The starting design is a nanobody modelled against a CYTH domain-containing protein from Pontibacter.

Target: MSRFLERESRVKQTKLYILENTSASLLNNKKWHRILGKLLNEGQSFKIKLLLSDRILTCDFIREIEVTSALFDETGNFIEYLESEFITLNRTEEMIGFLNELNINYLESSSQIIIMGYLK

Starting nanobody: EVQLVESGGGLVQPGGSLRLSCAASGVTSPRNMMGWFRQAPGKGREFVATHETNVPGGRTNYADSVKGRFTISRDNAGNSVYLQMNSLRAEDTAVYYCLFVSVDFSGPVSVSRYWGQGTQVTVSS

Here is the predicted structure of the unmutated complex.
């Protein structure tokens, strides 16, 4: 099965899950692209929780590809932006400034930030 | 644990105003997000406005459809949130739900989300 067809199938499954299992959407693909692009361009590690998984994945070496809706790693595995329930990352003043400039909702501790795509 | 009590809904003519209130009890996290979502019949819950306590004075966000007409505010103690709705239109008719969100970072990250029971806003001539 081609990666295009596999990706299309995951998008369809995720959209069905969102319709049935989330109470609110907080980010669109455009805002996800801006956030994730900044993290990848700066080489900043983050963790991602996917809607369809109980696992939290650590994203150290995700290579951004010029696609406005997904992240890809070096082996061609991918995460659609719409699969992203939330990400967590280390708090920096630069990231806080960036999020505030874009009016992106986030919550924080002294050392961490969470950015939510959905409320379940 | 957290309980939300909404008030202030009602029937109003187009161009009129309403003020919604939401009081939170059982709040233990000083950093949280409160806000308003709305649901028209046959539609999902739609973002209206949020207030986050991450920065001094709080940070607000609005849906494009309500910018300039609605104002979210929060009391000094941070346990009540308000939505001043001006220049109301028929398309603002919906059940308005108060939202409270907090996050626990001390172990595996967990998100706590609470909704109020909703208050009806009807804009009709």
């Amino acid at each position: 099965m081609s990666r295009f067809l596999e990706r299309e199938s995951r998008v369809k499954q995720t959209k069905l899950y969102i319709l049935e299992n989330t109470s609110a959407s907080l980010l669109n693909n455009k805002k996800w692209h801006r956030i994730l692009g900044k993290l990848l361009n700066e080489g900043q590690s983050f963790k991602i929780k996917l809607l369809l998984s109980d696992r939290i994945l650590t994203c150290d070496f995700i290579r951004e590809i010029e696609v406005t809706s997904a992240l890809f790693d070096e082996t061609g595995n991918f995460i659609e932006y719409l699969e992203s329930e939330f990400i967590t990352l280390n708090r920096t003043e630069e990231m806080i400034g960036f999020l505030n400039e874009l009016n992106i909702n986030y919550l924080e501790s002294s050392s961490q930030i969470i950015i939510m795509g959905y409320l379940k | 644990e957290v309980q939300l009590v909404e008030s202030g809904g009602g029937l109003v003519q187009p161009g009129g105003s309403l003020r919604l209130s939401c009081a939170a009890s059982g709040v233990t996290s000083p950093r949280n997000m409160m806000g308003w979502f709305r649901q028209a019949p046959g539609k999902g819950r739609e973002f209206v406005a949020t207030h986050e306590t991450n920065v001094p004075g709080g940070r607000t966000n609005y849906a494009d459809s309500v910018k300039g007409r609605f104002t979210i505010s929060r009391d000094n103690a941070g346990n009540s949130v308000y939505l001043q709705m001006n220049s109301l239109r028929a398309e603002d008719t919906a059940v308005y739900y108060c939202l409270f969100v907090s996050v626990d970072f001390s172990g595996p990250v967990s998100v706590s989300r609470y909704w109020g029971q909703g208050t009806q806003v009807t804009v009709s001539s």

Residues are numbered sequentially along each chain, without an antibody numbering scheme. All structures are computed, and every statement about binding is a prediction drawn from a modelled interface, not a measurement.

The binder's CDR2 lies along the target loop around N105 and Y106. Its CDR3 covers a largely hydrophobic patch that includes target F86, I114, M116 and L119, while framework residues F37 and W115 meet the target loop from S23 to L26. Each design below mutates the binder and is compared with the parent, the best design up to that point.

## Design 1: T50Y+N54K

With T50Y+N54K introduced, predicted affinity falls sharply. In the parent's CDR2, T50 hydrogen-bonds to target N105, and N54 bonds to the backbone of target Y106 while lying against L107 and E108. Both replacements are larger and may crowd this loop, but the variant has no reliable pose in which to check.

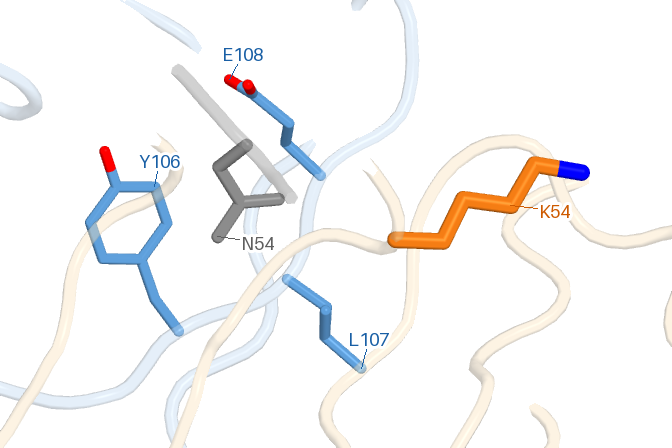
N54K beside target Y106, L107 and E108, with the variant laid onto the parent's pose; in close-ups the old side chain is gray, the new one orange and target residues blue. Dashes in these pictures mark polar contacts in a single prediction; the text counts only contacts that most of the models share.

## Design 2: N32M+F105N

The N32M+F105N variant is predicted to associate far less readily than the parent, and its placement is uncertain. Binder N32 in CDR1 only grazes target L107, whereas F105 in CDR3 nestles among target E108, S109, Q112, I113 and I114. Losing that ring is the likelier cause, though the mutations are not separated.

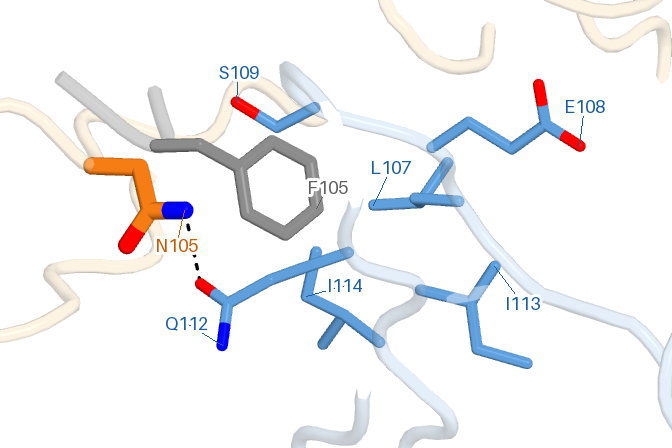
F105N with target L107, E108, S109 and Q112 to I114.

## Design 3: N54L+V101A

In the N54L+V101A variant, predicted recognition of the target is much poorer. Leucine cannot make the side-chain hydrogen bonds available to N54, and alanine shortens the CDR3 valine that touches target M116 and L119. Either could matter, and no dependable pose emerges.

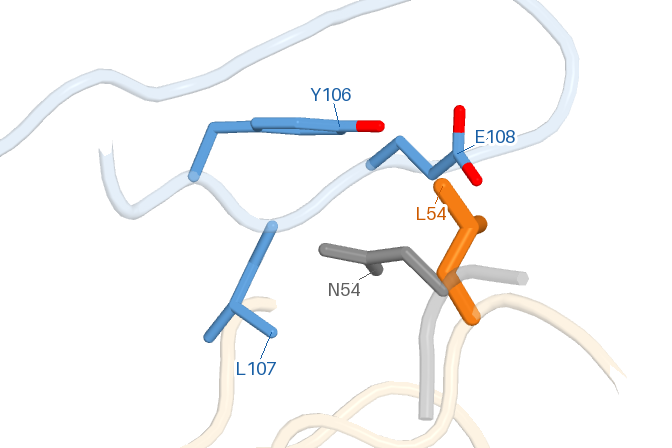
N54L near target Y106, L107 and E108, with the variant laid onto the parent's pose.

## Design 4: L99I+S102P

With L99I+S102P, the complex is expected to be much less stable. In CDR3, L99 rests against target L119 and S102 just brushes target L107. Proline may distort the binder's loop and isoleucine may fit differently, but the variant cannot be placed with confidence.

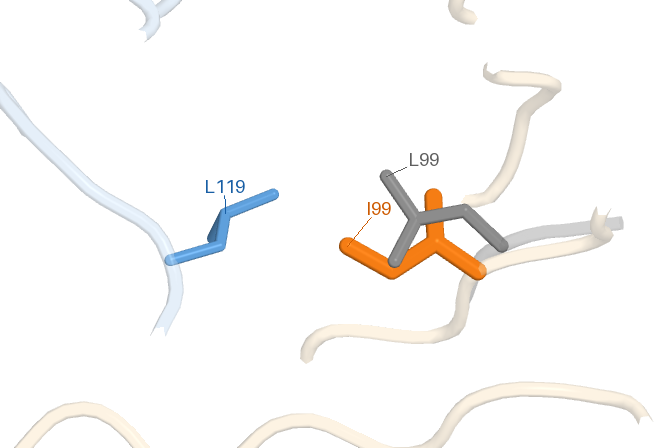
L99I next to target L119.

## Design 5: E52Q

The E52Q variant, as modelled, is a stronger binder and becomes the parent. This CDR2 residue keeps its hydrogen bond to the backbone of target Y106, although it no longer leans on target N105. Since it gains no contact, the benefit plausibly comes from removing a negative charge that is costly to bury against backbone.

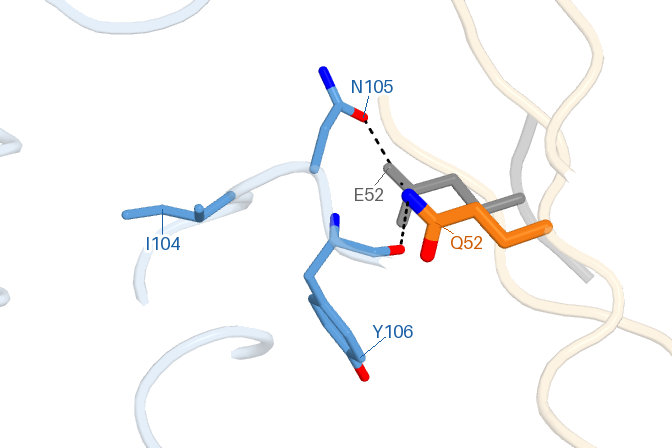
E52Q alongside target I104, N105 and Y106.

## Design 6: M33E+R113K

Under M33E+R113K, predicted binding is far worse, with no trustworthy pose. In the parent, M33 in CDR1 covers target N105 and L107, and R113 in CDR3 lies over target L119 and bonds to the K120 backbone. Glutamate brings charge to a partly hydrophobic contact and lysine has less reach than arginine, so either may contribute.

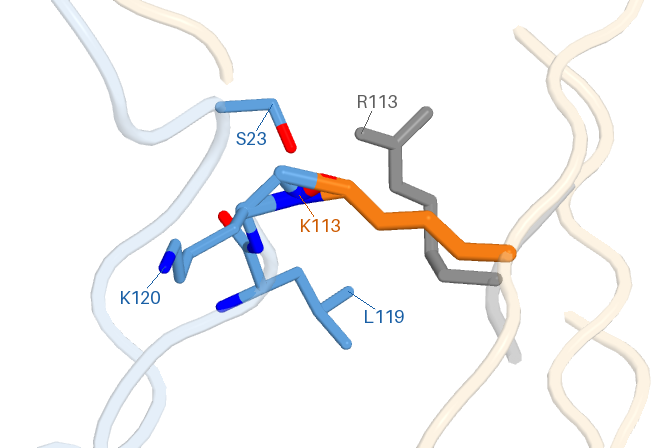
R113K with target S23, L119 and K120.

## Design 7: Q52G

Introducing Q52G lowers predicted affinity steeply. The bond to the target Y106 backbone disappears, and glycine makes no lasting contact in its place. Binder V109 also loses touch with target F86. Removing the charge at position 52 therefore seems useful only if a side chain remains to occupy the site.

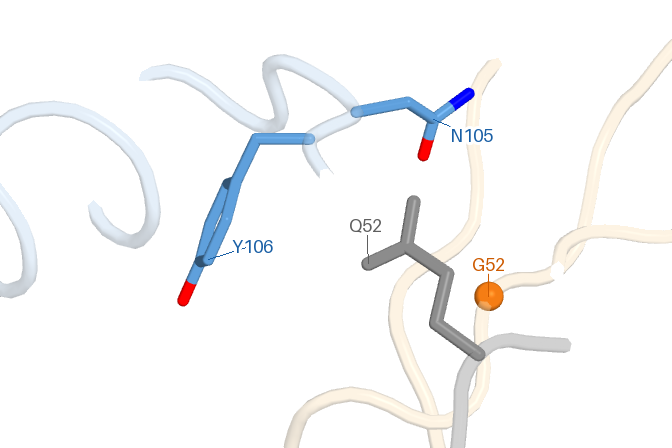
Q52G beside target N105 and Y106.

## Design 8: S102A+F105Y

The S102A+F105Y variant is computed to associate much less readily than the parent. Binder A102 gives up the faint contact with target L107. Binder Y105 keeps target S109 and I114 but loses E108, Q112 and I113, suggesting that the added hydroxyl unseats the ring. New contacts elsewhere, including binder F47 with target N105, do not compensate.

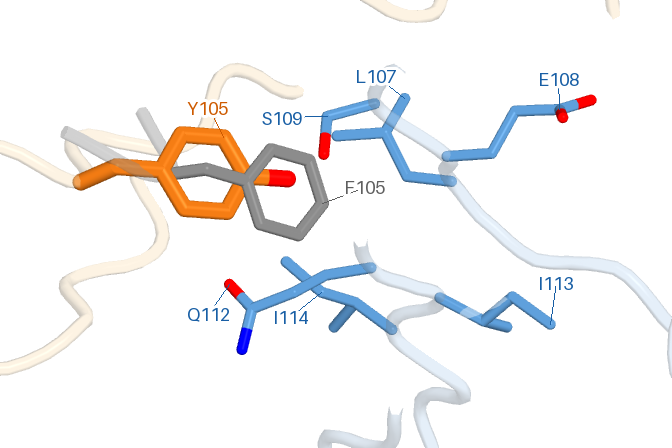
F105Y among target L107, E108, S109 and Q112 to I114.

## Design 9: T50Q+R113Y

With T50Q+R113Y, predicted recognition is about equal to that of the parent, which is retained. Binder Q50 still touches target N105 but loses the hydrogen bond. Binder Y113 stays against target L119 and K120, exchanging the K120 backbone bond for one to target E85. Gains and losses may cancel, here and in the shifted contacts elsewhere.

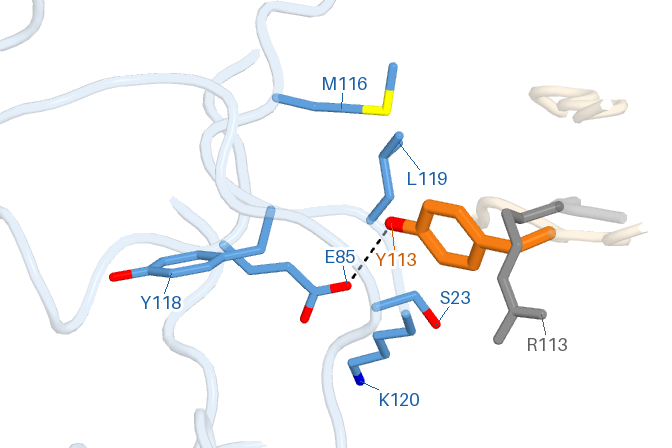
R113Y with target S23, E85, M116 and Y118 to K120.

## Design 10: F105A

If the binder acquires F105A, the complex is predicted to be less stable. Alanine retains target Q112 but no longer reaches I113 or I114. The backbones of binder A105 and V103 now hydrogen-bond to target S109, which may soften the loss of the ring without making up for it.

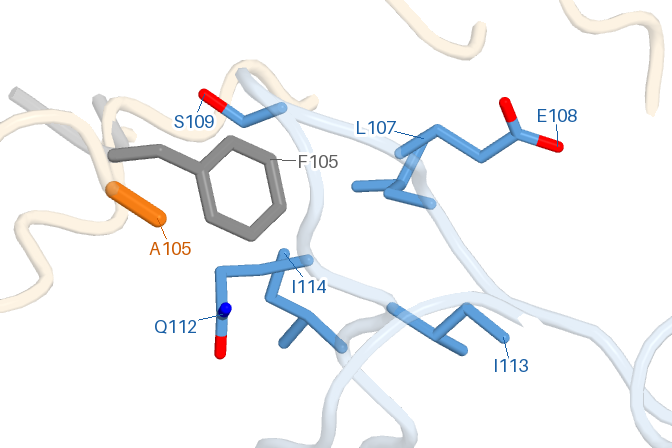
F105A facing target L107, E108, S109 and Q112 to I114.

## Design 11: N32V+R59I

Modelled with the target, N32V+R59I appears to be a weaker binder. Binder V32 remains marginal to target L107. In CDR2, I59 keeps contact with target Y106 but cannot make the arginine's hydrogen bond to target N100. Framework contacts with target S23, A24 and L26 also diminish, so the cost may extend beyond the lost bond.

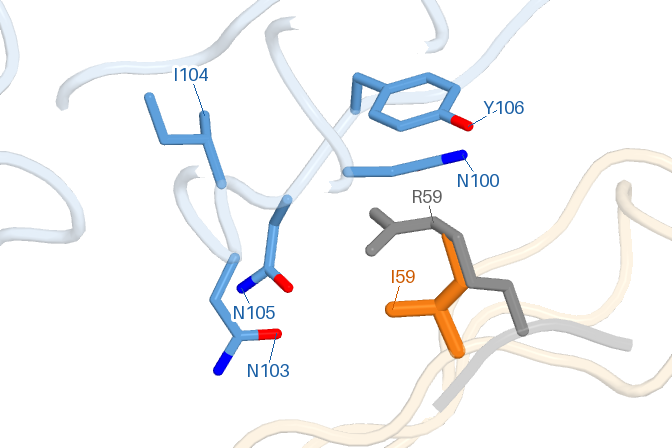
R59I near target N100 and I104 to Y106, with N103 also drawn.

## Design 12: Q52L+V55I

Under Q52L+V55I, predicted binding is better, and both mutations are carried forward. Binder L52 trades the backbone hydrogen bond for close contact with target N105 and Y106. Binder V55 skims target E108, while I55 has no consistent partner. The contacts point to leucine filling the site, though its effect is not isolated.

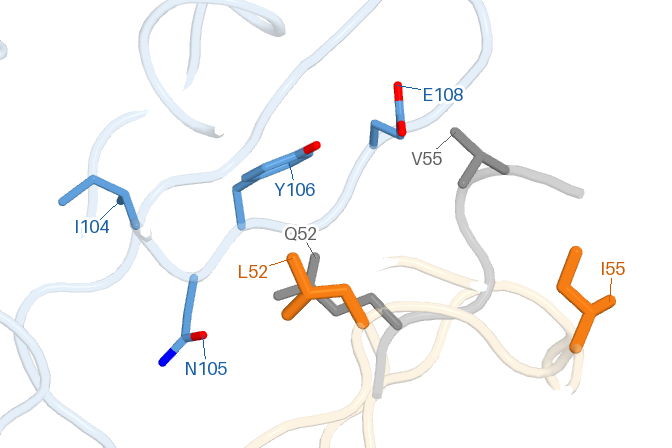
Q52L+V55I with target I104, N105, Y106 and E108.

## Design 13: M33I+L99F

With M33I+L99F introduced, computed affinity falls. Binder I33 and F99 keep their predecessors' partners, target L107 and L119 respectively. However, binder L52 loses target N105 and Y106, and R59 no longer rests on target N100. The altered shapes may shift the binder, at a cost that a new bond from N54 to target E108 does not recover.

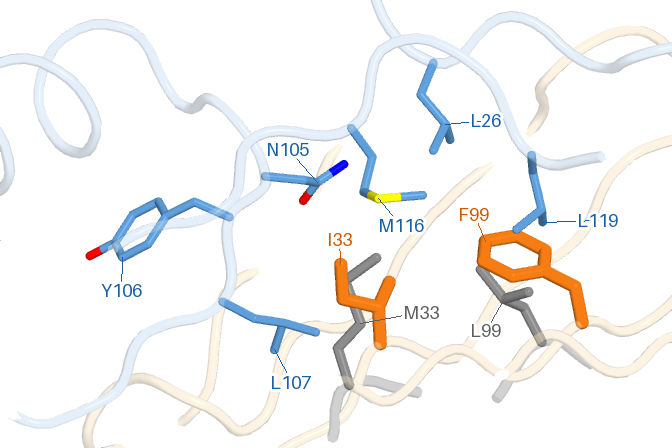
M33I+L99F with target L26, N105 to L107, M116 and L119.

## Design 14: N54T+P108E

The N54T+P108E variant is predicted to associate more readily and becomes the parent. Binder N54 has no stable contact in the preceding parent, whereas T54 sits against target Y106. The backbone of binder I55 now hydrogen-bonds to target R91 and E108. Binder position 108, in CDR3, makes no persistent contact as either residue. A better seated CDR2 is thus a plausible explanation, though an indirect effect of P108E remains possible.

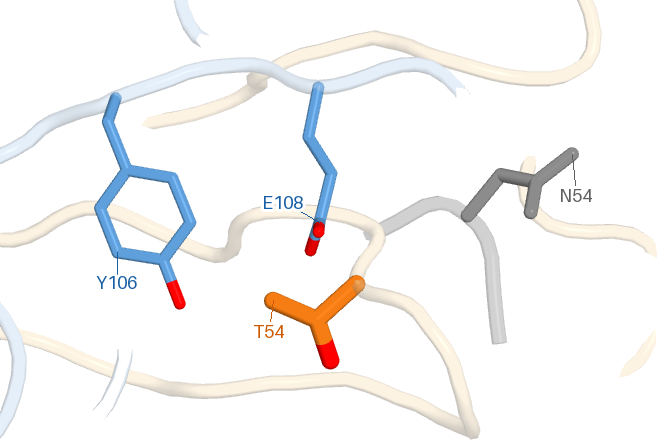
N54T beside target Y106 and E108, with the old binder laid onto the new pose.

## Design 15: F105Y

In the F105Y variant, predicted recognition is far poorer than in the parent. Tyrosine keeps target S109 and Q112 but loses L107, E108, I113 and I114. CDR2 also loosens, with binder T54 leaving target Y106. This single mutation supports the inference from design 8 that the site accommodates the hydroxyl poorly.

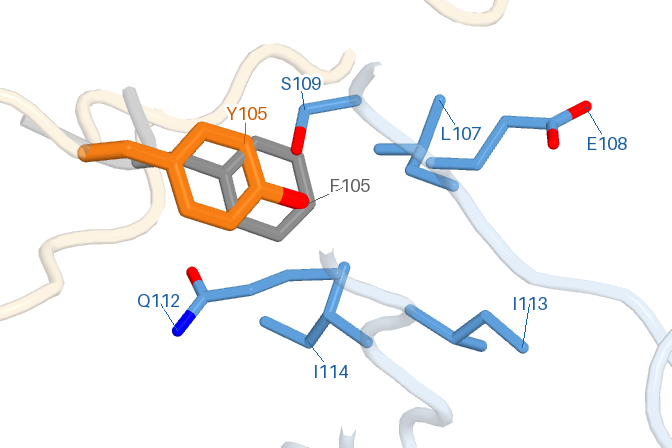
F105Y with target L107, E108, S109 and Q112 to I114.

## The final design

Design 14 is the best overall. It carries E52L+N54T+V55I+P108E and is predicted to bind far better than the starting design, with a confidently modelled interface.

Final nanobody: EVQLVESGGGLVQPGGSLRLSCAASGVTSPRNMMGWFRQAPGKGREFVATHLTTIPGGRTNYADSVKGRFTISRDNAGNSVYLQMNSLRAEDTAVYYCLFVSVDFSGEVSVSRYWGQGTQVTVSS

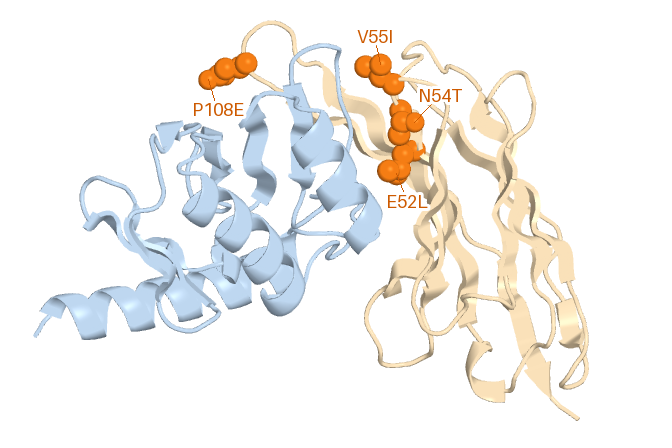
The final complex, with the target pale blue, the binder pale orange and side chains that differ from the start as orange spheres.

## What the target wants

The predictions favor phenylalanine at binder position 105, against target L107, I113 and I114. Alanine and tyrosine each do worse alone. Around it, binder L99, V101, V103, V109 and V111 supply aliphatic cover for the hydrophobic patch, and F37 and W115 hold the target loop from S23 to L26.

Along target N105 and Y106, the models favor an uncharged, space-filling side chain at binder position 52, glutamine or leucine, over glutamate or glycine. Compact threonine at 54 and isoleucine at 55 accompany gains, while binder T50, R59 and N61 provide hydrogen bonds to target N100 through N105. Position 113 appears to accept tyrosine as well as arginine, at least alongside T50Q.

Tyrosine at binder position 50, lysine or leucine at 54, glutamate at 33, alanine at 101, proline at 102 and isoleucine at 59 all occur in designs predicted to be weaker, as do replacements of L99. They warrant caution, although each is tested only alongside another mutation.